# A Nanobody on the Tryptophan Face of a UspA Domain

A tryptophan on a helix is the landmark of this site: a broad, flat, greasy side chain with room for hydrophobic neighbours. Around it lie asparagines, a histidine and a β-strand edge whose backbone can pair with a binder's loop. The target is a UspA domain-containing protein from Actiniaria, the sea anemones. The binder is a nanobody, numbered sequentially along the chain shown.

Target sequence: MASEEPKKVRRILLPIDSSKHSEDAFEWYVNNMHHEEDELILVHVLDSAAIQTRVSSHGLVDDEFKNEMNKGLKEVKALEEKYKTKAETASLKAKIEVRGGKPGETICQCSKDEHCDLILMGSRGLGSIRRTILGSVSDYVLHHAHVPTIIIPKK

Starting nanobody, the first parent sequence: QVQLVESGGGVVQPGRSLRLSCAASGSTSNIVKMGWYRQAPGKQRELVASIKIRDSATNYADSVKGRFTISRDNSKNTMYLQMNSLKPEDTAVYYCYADALEPIGPLVFIPEQYWGQGTQVTVSS

Computed backbone of the complex, before any changes:
Amino acid sequence: MASEEPKKVRRILLPIDSSKHSEDAFEWYVNNMHHEEDELILVHVLDSAAIQTRVSSHGLVDDEFKNEMNKGLKEVKALEEKYKTKAETASLKAKIEVRGGKPGETICQCSKDEHCDLILMGSRGLGSIRRTILGSVSDYVLHHAHVPTIIIPKK
Amino acid sequence: QVQLVESGGGVVQPGRSLRLSCAASGSTSNIVKMGWYRQAPGKQRELVASIKIRDSATNYADSVKGRFTISRDNSKNTMYLQMNSLKPEDTAVYYCYADALEPIGPLVFIPEQYWGQGTQVTVSS
């Protein structure tokens, strides 16, 4: 005699950026794992290292720095709109988070903050000489995350 | 590892039906999606139907919609393809496939595909 179990919300962290491997990971999730009760957290990490280096070099914010910041904000907004549209088209329960910091550390912290059940991410690593399918961000997450992690290799 | 064994192929007349079965064994709890591809002589392998394990959501190629039905029996780790109103164009080798999450570390997985050996379906007048 089978009992009916309550459906459980699964929270999935999926890092995004403008890359193809980010799109491939998103599509793999949609095509292979998505369930209507899933809650998807799409996180984009703004790597603050380049901004901090420029401020240190000049000591002041100048016009060139302001132009670079505005371009970066446009790119983030375009990314958010792109993935909002993708999520709506696939009828996903998703939210988009933008966070500053080092990518690997920030991904792991976001998974904890949002109480995610798993991380699903693409691989940036393609160095044929190094024989790795992982980028530095994926390698960090692999070693530091406390939840299951699915890595979608670059095709 | 996952092993897939197809059965149910054969020779039938147009308009008749066949039911293909695919029995999965091994690490079957890792499977996230199963389905069928087919390959006719001289043509590329094409998707016929697929089914997600978690919610049983199905997907069909346009050429088989309304005629073919994919289903599974979770208690037996067996997937089925009911093929009705068969046409000569359905003649092909049919391959069962599975997408699975394979561990490469204690908490780390990558997707892997597994294939059966294929079963011949021939529809001839």
């Amino acid at each position: 005699m089978a009992s009916e179990e309550p459906k459980k919300v699964r929270r999935i962290l999926l890092p995004i950026d403008s890359s193809k491997h980010s799109e491939d990971a998103f599509e793999w999730y949609v095509n292979n794992m998505h369930h209507e009760e899933d809650e998807l957290i799409l996180v984009h990490v703004l790597d603050s290292a380049a901004i901090q280096t420029r401020v240190s070099s000049h000591g002041l914010v100048d016009d060139e720095f302001k132009n670079e910041m505005n371009k970066g904000l446009k790119e983030v907004k375009a990314l958010e709109e792109k993935y909002k549209t993708k999520a709506e088209t696939a009828s996903l329960k998703a939210k988009i988070e933008v966070r500053g910091g080092k990518p690997g550390e920030t991904i792991c912290q976001c998974s904890k903050d949002e109480h995610c059940d798993l991380i699903l991410m693409g691989s940036r690593g393609l160095g044929s000489i190094r024989r790795t399918i992982l980028g530095s961000v994926s390698d960090y997450v692999l070693h530091h995350a406390h939840v299951p992690t699915i890595i979608i290799p670059k095709k | 590892q996952v092993q897939l064994v197809e059965s149910g192929g054969g020779v039938v007349q147009p308009g008749r039906s066949l039911r293909l079965s695919c029995a999965a064994s091994g690490s079957t709890s890792n499977i996230v999606k199963m389905g069928w591809y087919r390959q006719a002589p001289g043509k590329q392998r094409e998707l016929v139907a697929s089914i997600k394990i978690r919610d049983s959501a199905t997907n069909y190629a346009d050429s088989v919609k309304g005629r073919f039905t994919i289903s599974r029996d979770n208690s037996k780790n067996t997937m089925y393809l009911q093929m009705n109103s068969l046409k000569p164009e359905d003649t092909a080798v049919y391959y069962c496939y599975a997408d699975a999450l394979e561990p490469i570390g204690p908490l780390v997985f990558i997707p892997e595909q597994y294939w059966g050996q294929g079963t011949q379906v021939t529809v001839s007048s």

Structures and outcomes here are all computed; they reflect predicted interface quality, and no experiment stands behind them.

The tryptophan is the target's Trp28. In the starting model, the binder's Val32 (CDR1), Leu101 and Pro111 (both CDR3) rest against it. Lys52 (CDR2) and Asp99 (CDR3) reach the helix end around Asn32, while Leu107 and Phe109 (CDR3) pair with the strand through their backbones.

## R54I with L101F

Arg54, in CDR2, lies against the target's Arg10 and His35, with like charges close at Arg10. Leu101, in CDR3, covers Trp28 and Ile150. Would the R54I and L101F variant hurt the binder's grip on the target?

Result: Yes, it is predicted to weaken binding by a large margin, so the parent sequence stays. Ile54 keeps only His35, and Phe101 keeps both of its neighbours. Asp99 loses its hydrogen bond to Asn32, though Lys33 gains one there. The lost bond may contribute, but these contacts don't explain so large a drop.

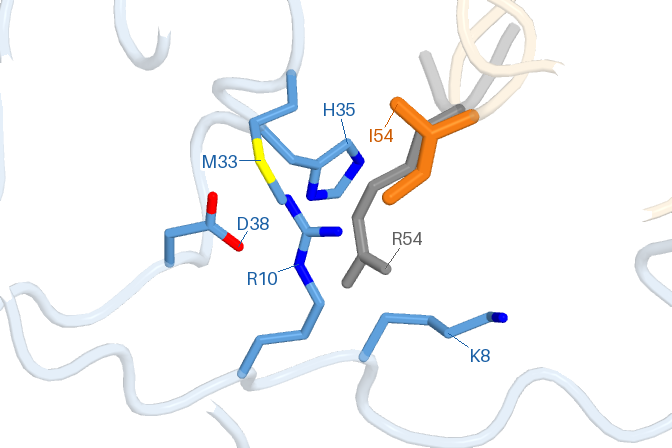
R54I in close-up, old side chain gray and new one orange, with the target's Arg10 and His35 in blue. Each close-up shows one of several predicted models, with close polar atoms joined by dashes; the discussion ignores those that don't recur across predictions.

## P111A

Pro111, late in CDR3, touches Trp28, Ile152 and Pro153. I am working through a panel of designs and would appreciate your view: does P111A make the binder stick better to the target?

Result: Yes, binding is predicted to improve, and this design becomes the parent sequence. Ala111 keeps Trp28, gives up Ile152 and Pro153, and forms a backbone hydrogen bond with Ile151. Proline's backbone nitrogen carries no hydrogen and alanine's does, so the new bond is a likely reason.

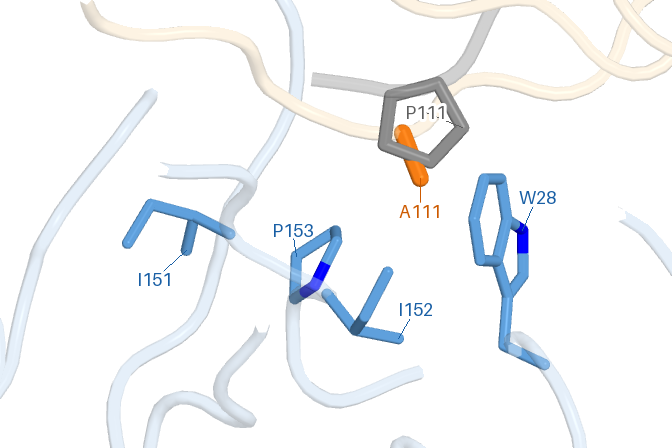
P111A beside the target's Trp28, Ile151, Ile152 and Pro153.

## A111M with E112Q

Ala111 now sits on Trp28 and pairs with Ile151. Next to it, Glu112 contacts Ser128 and Ile129 and hydrogen-bonds to the backbone of Ile129. Is predicted binding gained or reduced with A111M and E112Q together?

Result: Reduced, so the parent sequence stays. Met111 recovers Ile152 and Pro153 and keeps the backbone bond; Gln112 keeps Ile129 but leaves Ser128. Elsewhere, Lys52 loses its bond to the backbone of His34, which may outweigh the added greasy contact. The two replacements can't be separated.

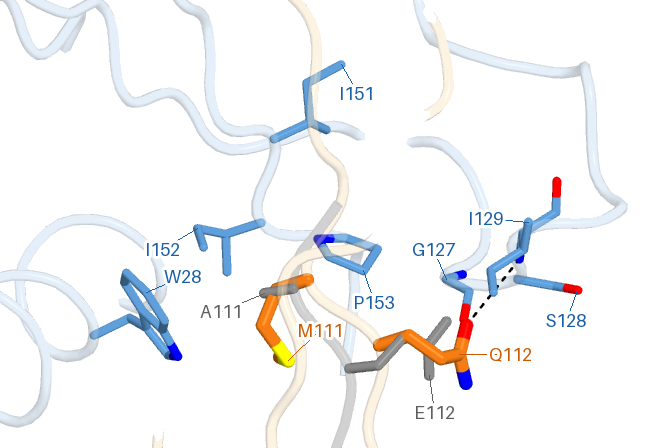
A111M and E112Q near the target's Trp28, Ser128, Ile129, Ile152 and Pro153.

## D55Y with D99N and L107R

Asp55, in CDR2, only grazes His35. Asp99 hydrogen-bonds to Asn32 and lies against it. Leu107 covers Val147 and Pro148, and its backbone pairs with Thr149. Would changing all three hurt the binder's grip?

Result: No, the model expects better binding, and this design becomes the parent sequence. Tyr55 spreads over Lys7 and His35, and Asn99 keeps both of its contacts. Arg107 hydrogen-bonds to the backbone of Ala145, rests on His146 and keeps its pairing with Thr149. The wider contact is a plausible reason, but credit can't be divided among the three.

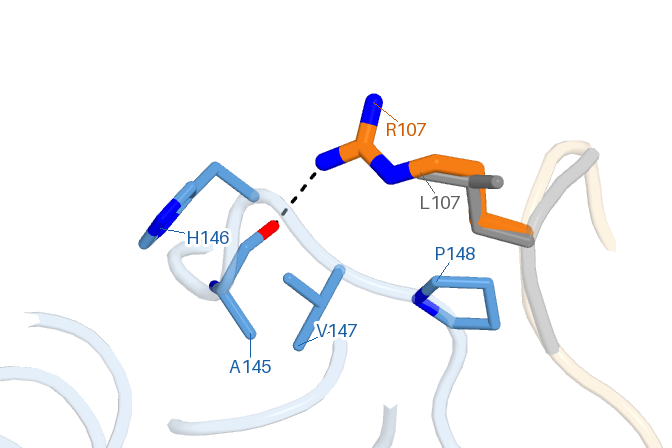
L107R beside the target's Ala145, His146, Val147 and Pro148.

## V32Y with Y55R and A111T

Val32, in CDR1, rests on Trp28. Tyr55 covers Lys7 and His35, and Ala111 touches Trp28 while pairing with Ile151. Does this triple replacement make the binder stick better to the target?

Result: No, predicted binding gets worse, and the parent sequence stays. Tyr32 adds a hydrogen bond to Trp28 and a contact with Asn32, and Thr111 keeps what Ala111 had. Arg55 hydrogen-bonds to His35 but leaves Lys7, perhaps because both carry positive charge. Lys52 also loses its packing against Asn32. No single replacement can be blamed.

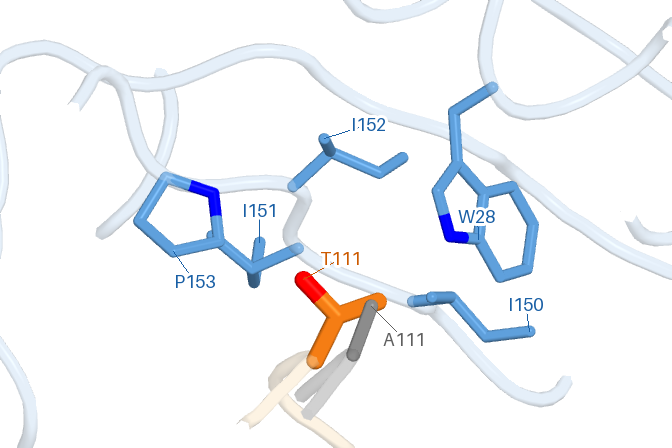
A111T near the target's Trp28, Ile151 and Ile152.

## Y55F

Tyr55 lies across Lys7 and His35. Phenylalanine keeps the ring and drops the hydroxyl. Is predicted binding gained or reduced with Y55F?

Result: Neither; it is essentially unchanged, and the parent sequence stays. Phe55 still covers His35 but no longer meets Lys7. The retained aromatic ring may be what matters most here.

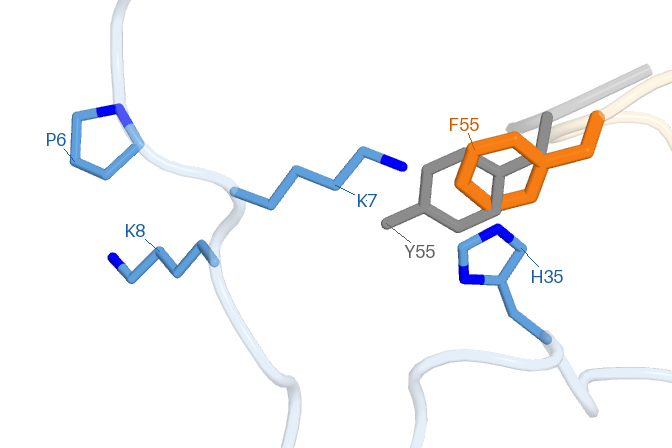
Y55F beside the target's Lys7 and His35.

## A57V with N99S

Ala57, in CDR2, has no steady contact with the target. Asn99 both hydrogen-bonds to Asn32 and lies against it. Would the A57V and N99S variant hurt the binder's grip?

Result: No, it is predicted to improve it, and this design becomes the parent sequence. Val57 now grazes His35, and Arg54 settles against the same histidine. Ser99 is smaller but polar, and it keeps the hydrogen bond to Asn32. Extra cover on His35 may help, though the two replacements are not tested apart.

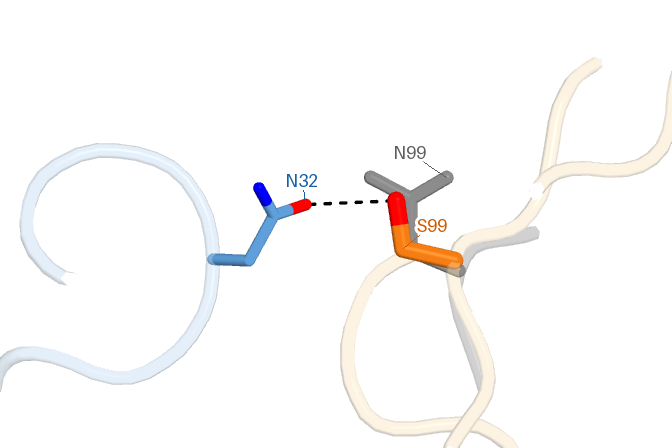
N99S beside the target's Asn32.

## V32I with V57I

Val32 rests on Trp28, and Val57 lightly meets His35. Each gains one carbon. Does this pair make the binder stick better to the target?

Result: No, predicted binding stays roughly where it was, and so does the parent sequence. Ile32 also reaches Asn32, and Ile57 sits more firmly on His35. Valine may already fill these places well enough.

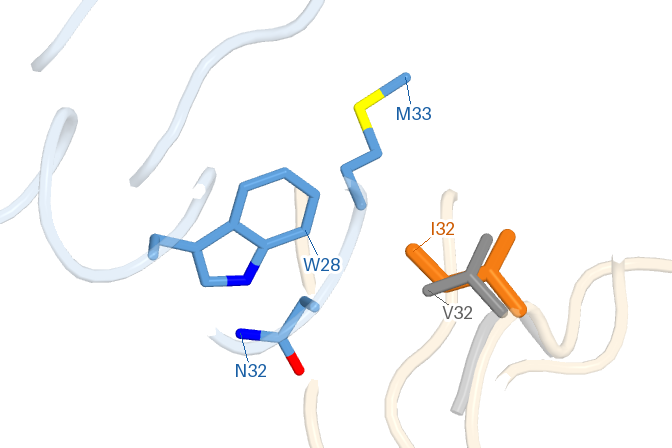
V32I near the target's Trp28 and Asn32.

## E112D

In the current model Glu112 only skims Gly127 and Ser128. Aspartate is shorter but carries the same charge. Is predicted binding gained or reduced with E112D?

Result: Neither; it holds steady, and the parent sequence stays. Asp112 shifts to Ile129, and Arg107 gains a hydrogen bond to the backbone of His146. The preserved charge may explain why so little changes.

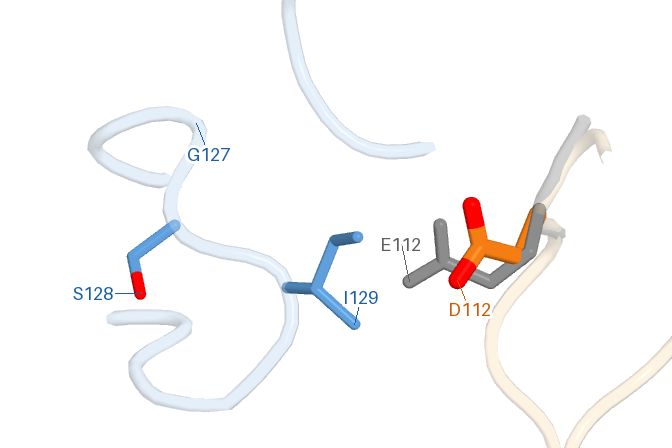
E112D beside the target's Gly127, Ser128 and Ile129.

## Y55F in the Current Parent

Tyr55 now does more than before: besides covering Lys7 and His35, it hydrogen-bonds to the backbone of Lys8. Would Y55F hurt the binder's grip this time?

Result: No, binding is predicted to hold steady, and the parent sequence stays. Without a hydroxyl, Phe55 cannot make the Lys8 bond, and it keeps only His35. Arg107's new bond to the backbone of His146 may compensate.

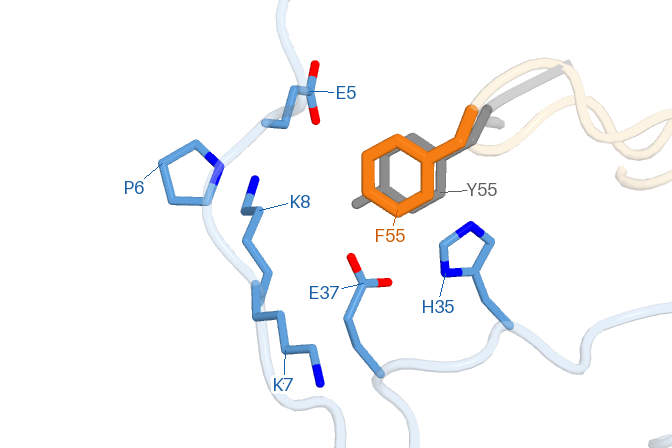
Y55F near the target's Lys7, Lys8 and His35.

## L101A

Leu101 lies against Trp28 and Ile150, and alanine removes most of that side chain. Does L101A make the binder stick better to the target?

Result: No, predicted binding stays about the same, as does the parent sequence. Ala101 merely brushes Ile150, and Arg107 leaves His146. Phe109, however, moves onto Pro148 and Ile150, which may make up for the lost surface.

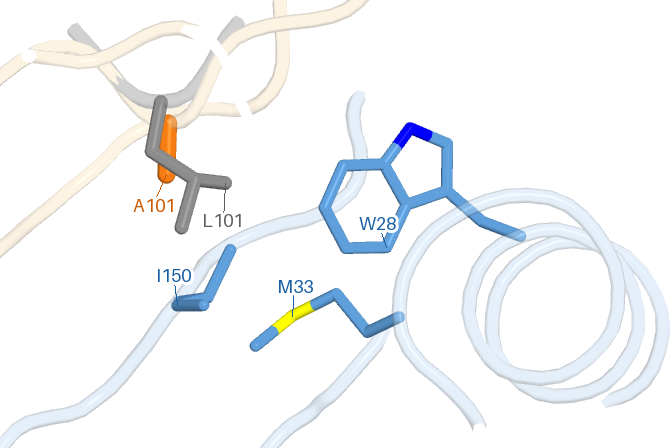
L101A beside the target's Trp28 and Ile150.

## Y55V with A111T and Y114M

Tyr55 holds Lys7, His35 and the backbone of Lys8. Ala111 touches Trp28 and pairs with Ile151, while Tyr114 has no steady contact. Is predicted binding gained or reduced with all three replaced?

Result: Reduced, so the parent sequence stays. Val55 retains only His35, Thr111 adds Ile152, and Met114 still touches nothing steadily. Lys52 and Arg54 both leave His35. Losing the aromatic ring may thin the cover there, but the replacements came together.

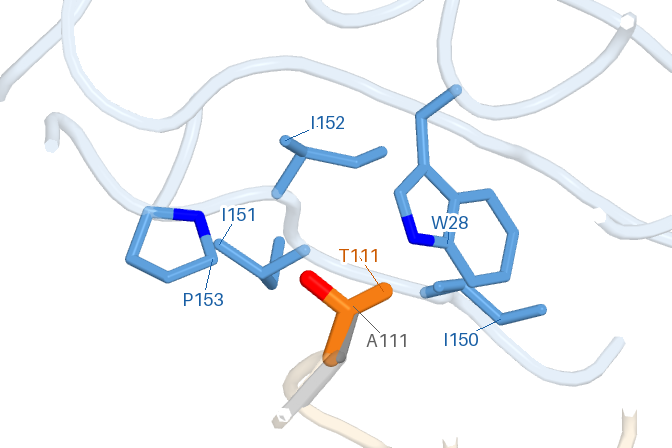
A111T near the target's Trp28, Ile151 and Ile152.

## K52E with F109L and E112L

Lys52 hydrogen-bonds to the backbones of Val30 and His34 and lies against Asn32 and His35. Phe109 pairs by backbone with Thr149 and Ile151; Glu112 skims Gly127 and Ser128. Would this triple variant hurt the binder's grip?

Result: Yes, the model expects much weaker binding, and the parent sequence stays. Glu52 merely grazes Asn32, Leu109 keeps its pairing and adds Ile150, and Leu112 touches nothing steadily. Reversing the charge at 52 and losing both its bonds is a likely factor, though not an isolated one.

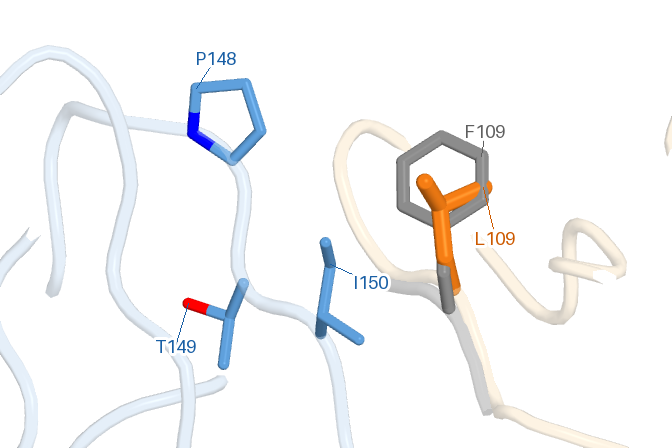
F109L beside the target's Pro148, Thr149 and Ile150.

## F109Q

Phe109's steady contacts are its backbone hydrogen bonds with Thr149 and Ile151. Does F109Q make the binder stick better to the target?

Result: No, predicted binding is about level, and the parent sequence stays. Gln109 keeps both backbone bonds. That suggests the backbone matters more here than the side chain.

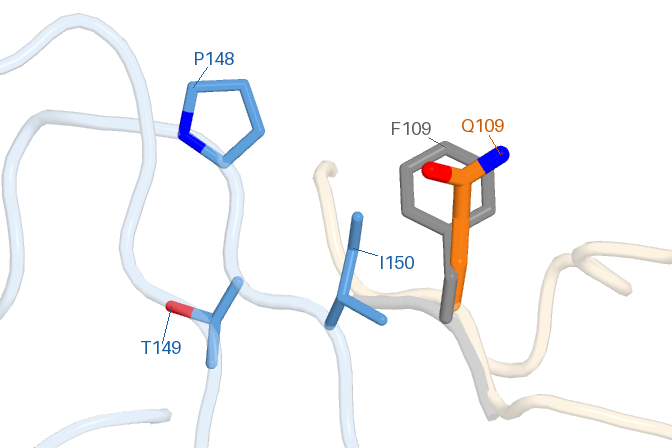
F109Q beside the target's Pro148, Thr149 and Ile150.

## E112P

Glu112 makes only light contact with Gly127 and Ser128. Is predicted binding gained or reduced with E112P?

Result: Reduced, and by a large margin, so the parent sequence stays. Pro112 has no steady contact, and Val32 comes away from Trp28. Proline's rigidity may disturb the loop, but the contacts alone don't account for the size of the loss.

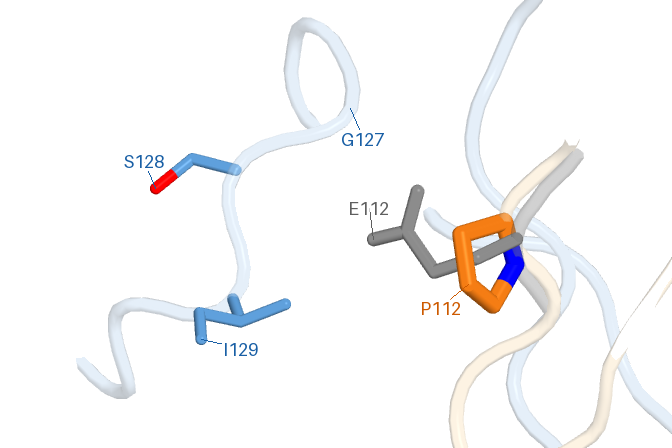
E112P beside the target's Gly127, Ser128 and Ile129.

## V108T with Q113D

Val108 rests on Leu142, while Gln113 has no steady contact. Would replacing both hurt the binder's grip?

Result: No, binding is predicted to hold steady, and the parent sequence stays. Thr108 still covers Leu142, and Asp113 remains without a partner. Threonine's similar size probably explains the tolerance at 108.

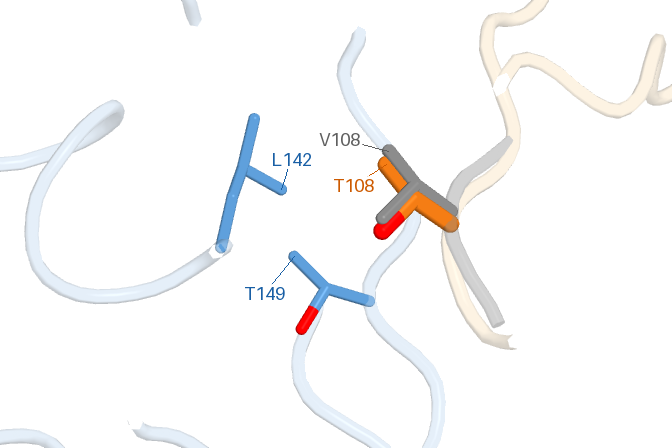
V108T near the target's Leu142 and Thr149.

## R54H with S99A

Arg54 lies against His35, and Ser99 hydrogen-bonds to Asn32. Does this pair make the binder stick better to the target?

Result: No, predicted binding gets worse, and the parent sequence stays. His54 makes no steady contact. Ala99 touches Asn32 but has no polar side-chain group to bond with it. Val32 leaves Trp28 and Lys52 leaves His35. The lost polar contact may matter, but the pair is not separated.

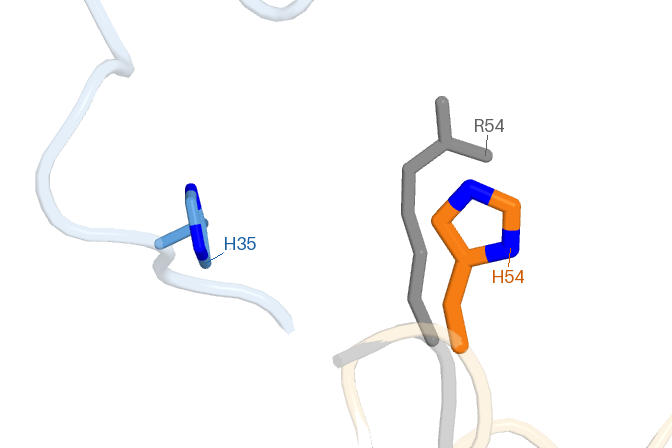
R54H beside the target's His35.

## The Final Design

The best design is the parent sequence set by A57V with N99S. It carries D55Y, A57V, D99S, L107R and P111A relative to the start, and is predicted to bind far better.

Final sequence: QVQLVESGGGVVQPGRSLRLSCAASGSTSNIVKMGWYRQAPGKQRELVASIKIRYSVTNYADSVKGRFTISRDNSKNTMYLQMNSLKPEDTAVYYCYASALEPIGPRVFIAEQYWGQGTQVTVSS

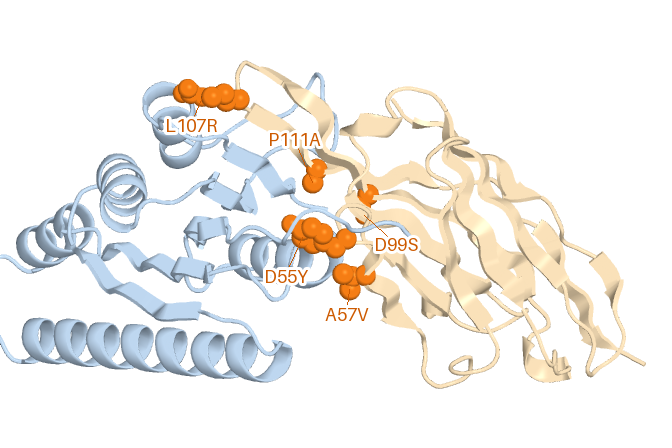
The whole final complex, target pale blue and binder pale orange, with the side chains that differ from the start as orange spheres.

## What This Target Wants from a Binder

The predictions favor a CDR3 that pairs by backbone with the target's strand, through positions 107, 109 and 111. At 111, a small residue that allows pairing with Ile151 does best; proline lacks that bond, and methionine and threonine appear only in weaker combinations. At 109 the side chain seems flexible. Arginine at 107 reaches the backbone of Ala145, but it arrived with other replacements.

Around Trp28, a modest hydrophobic residue at 32 suffices, and 101 tolerates even alanine. Near Asn32, position 99 favors a small polar side chain. Lysine at 52 suits the exposed backbone of Val30 and His34, and a negative charge there looks risky.

Over His35, an aromatic residue at 55 is favored, with tyrosine and phenylalanine about equal, and arginine at 54 seems worth keeping. At 112, either acidic residue serves, while proline is the clearest thing to avoid. Where replacements were made together, these remain leanings rather than rules.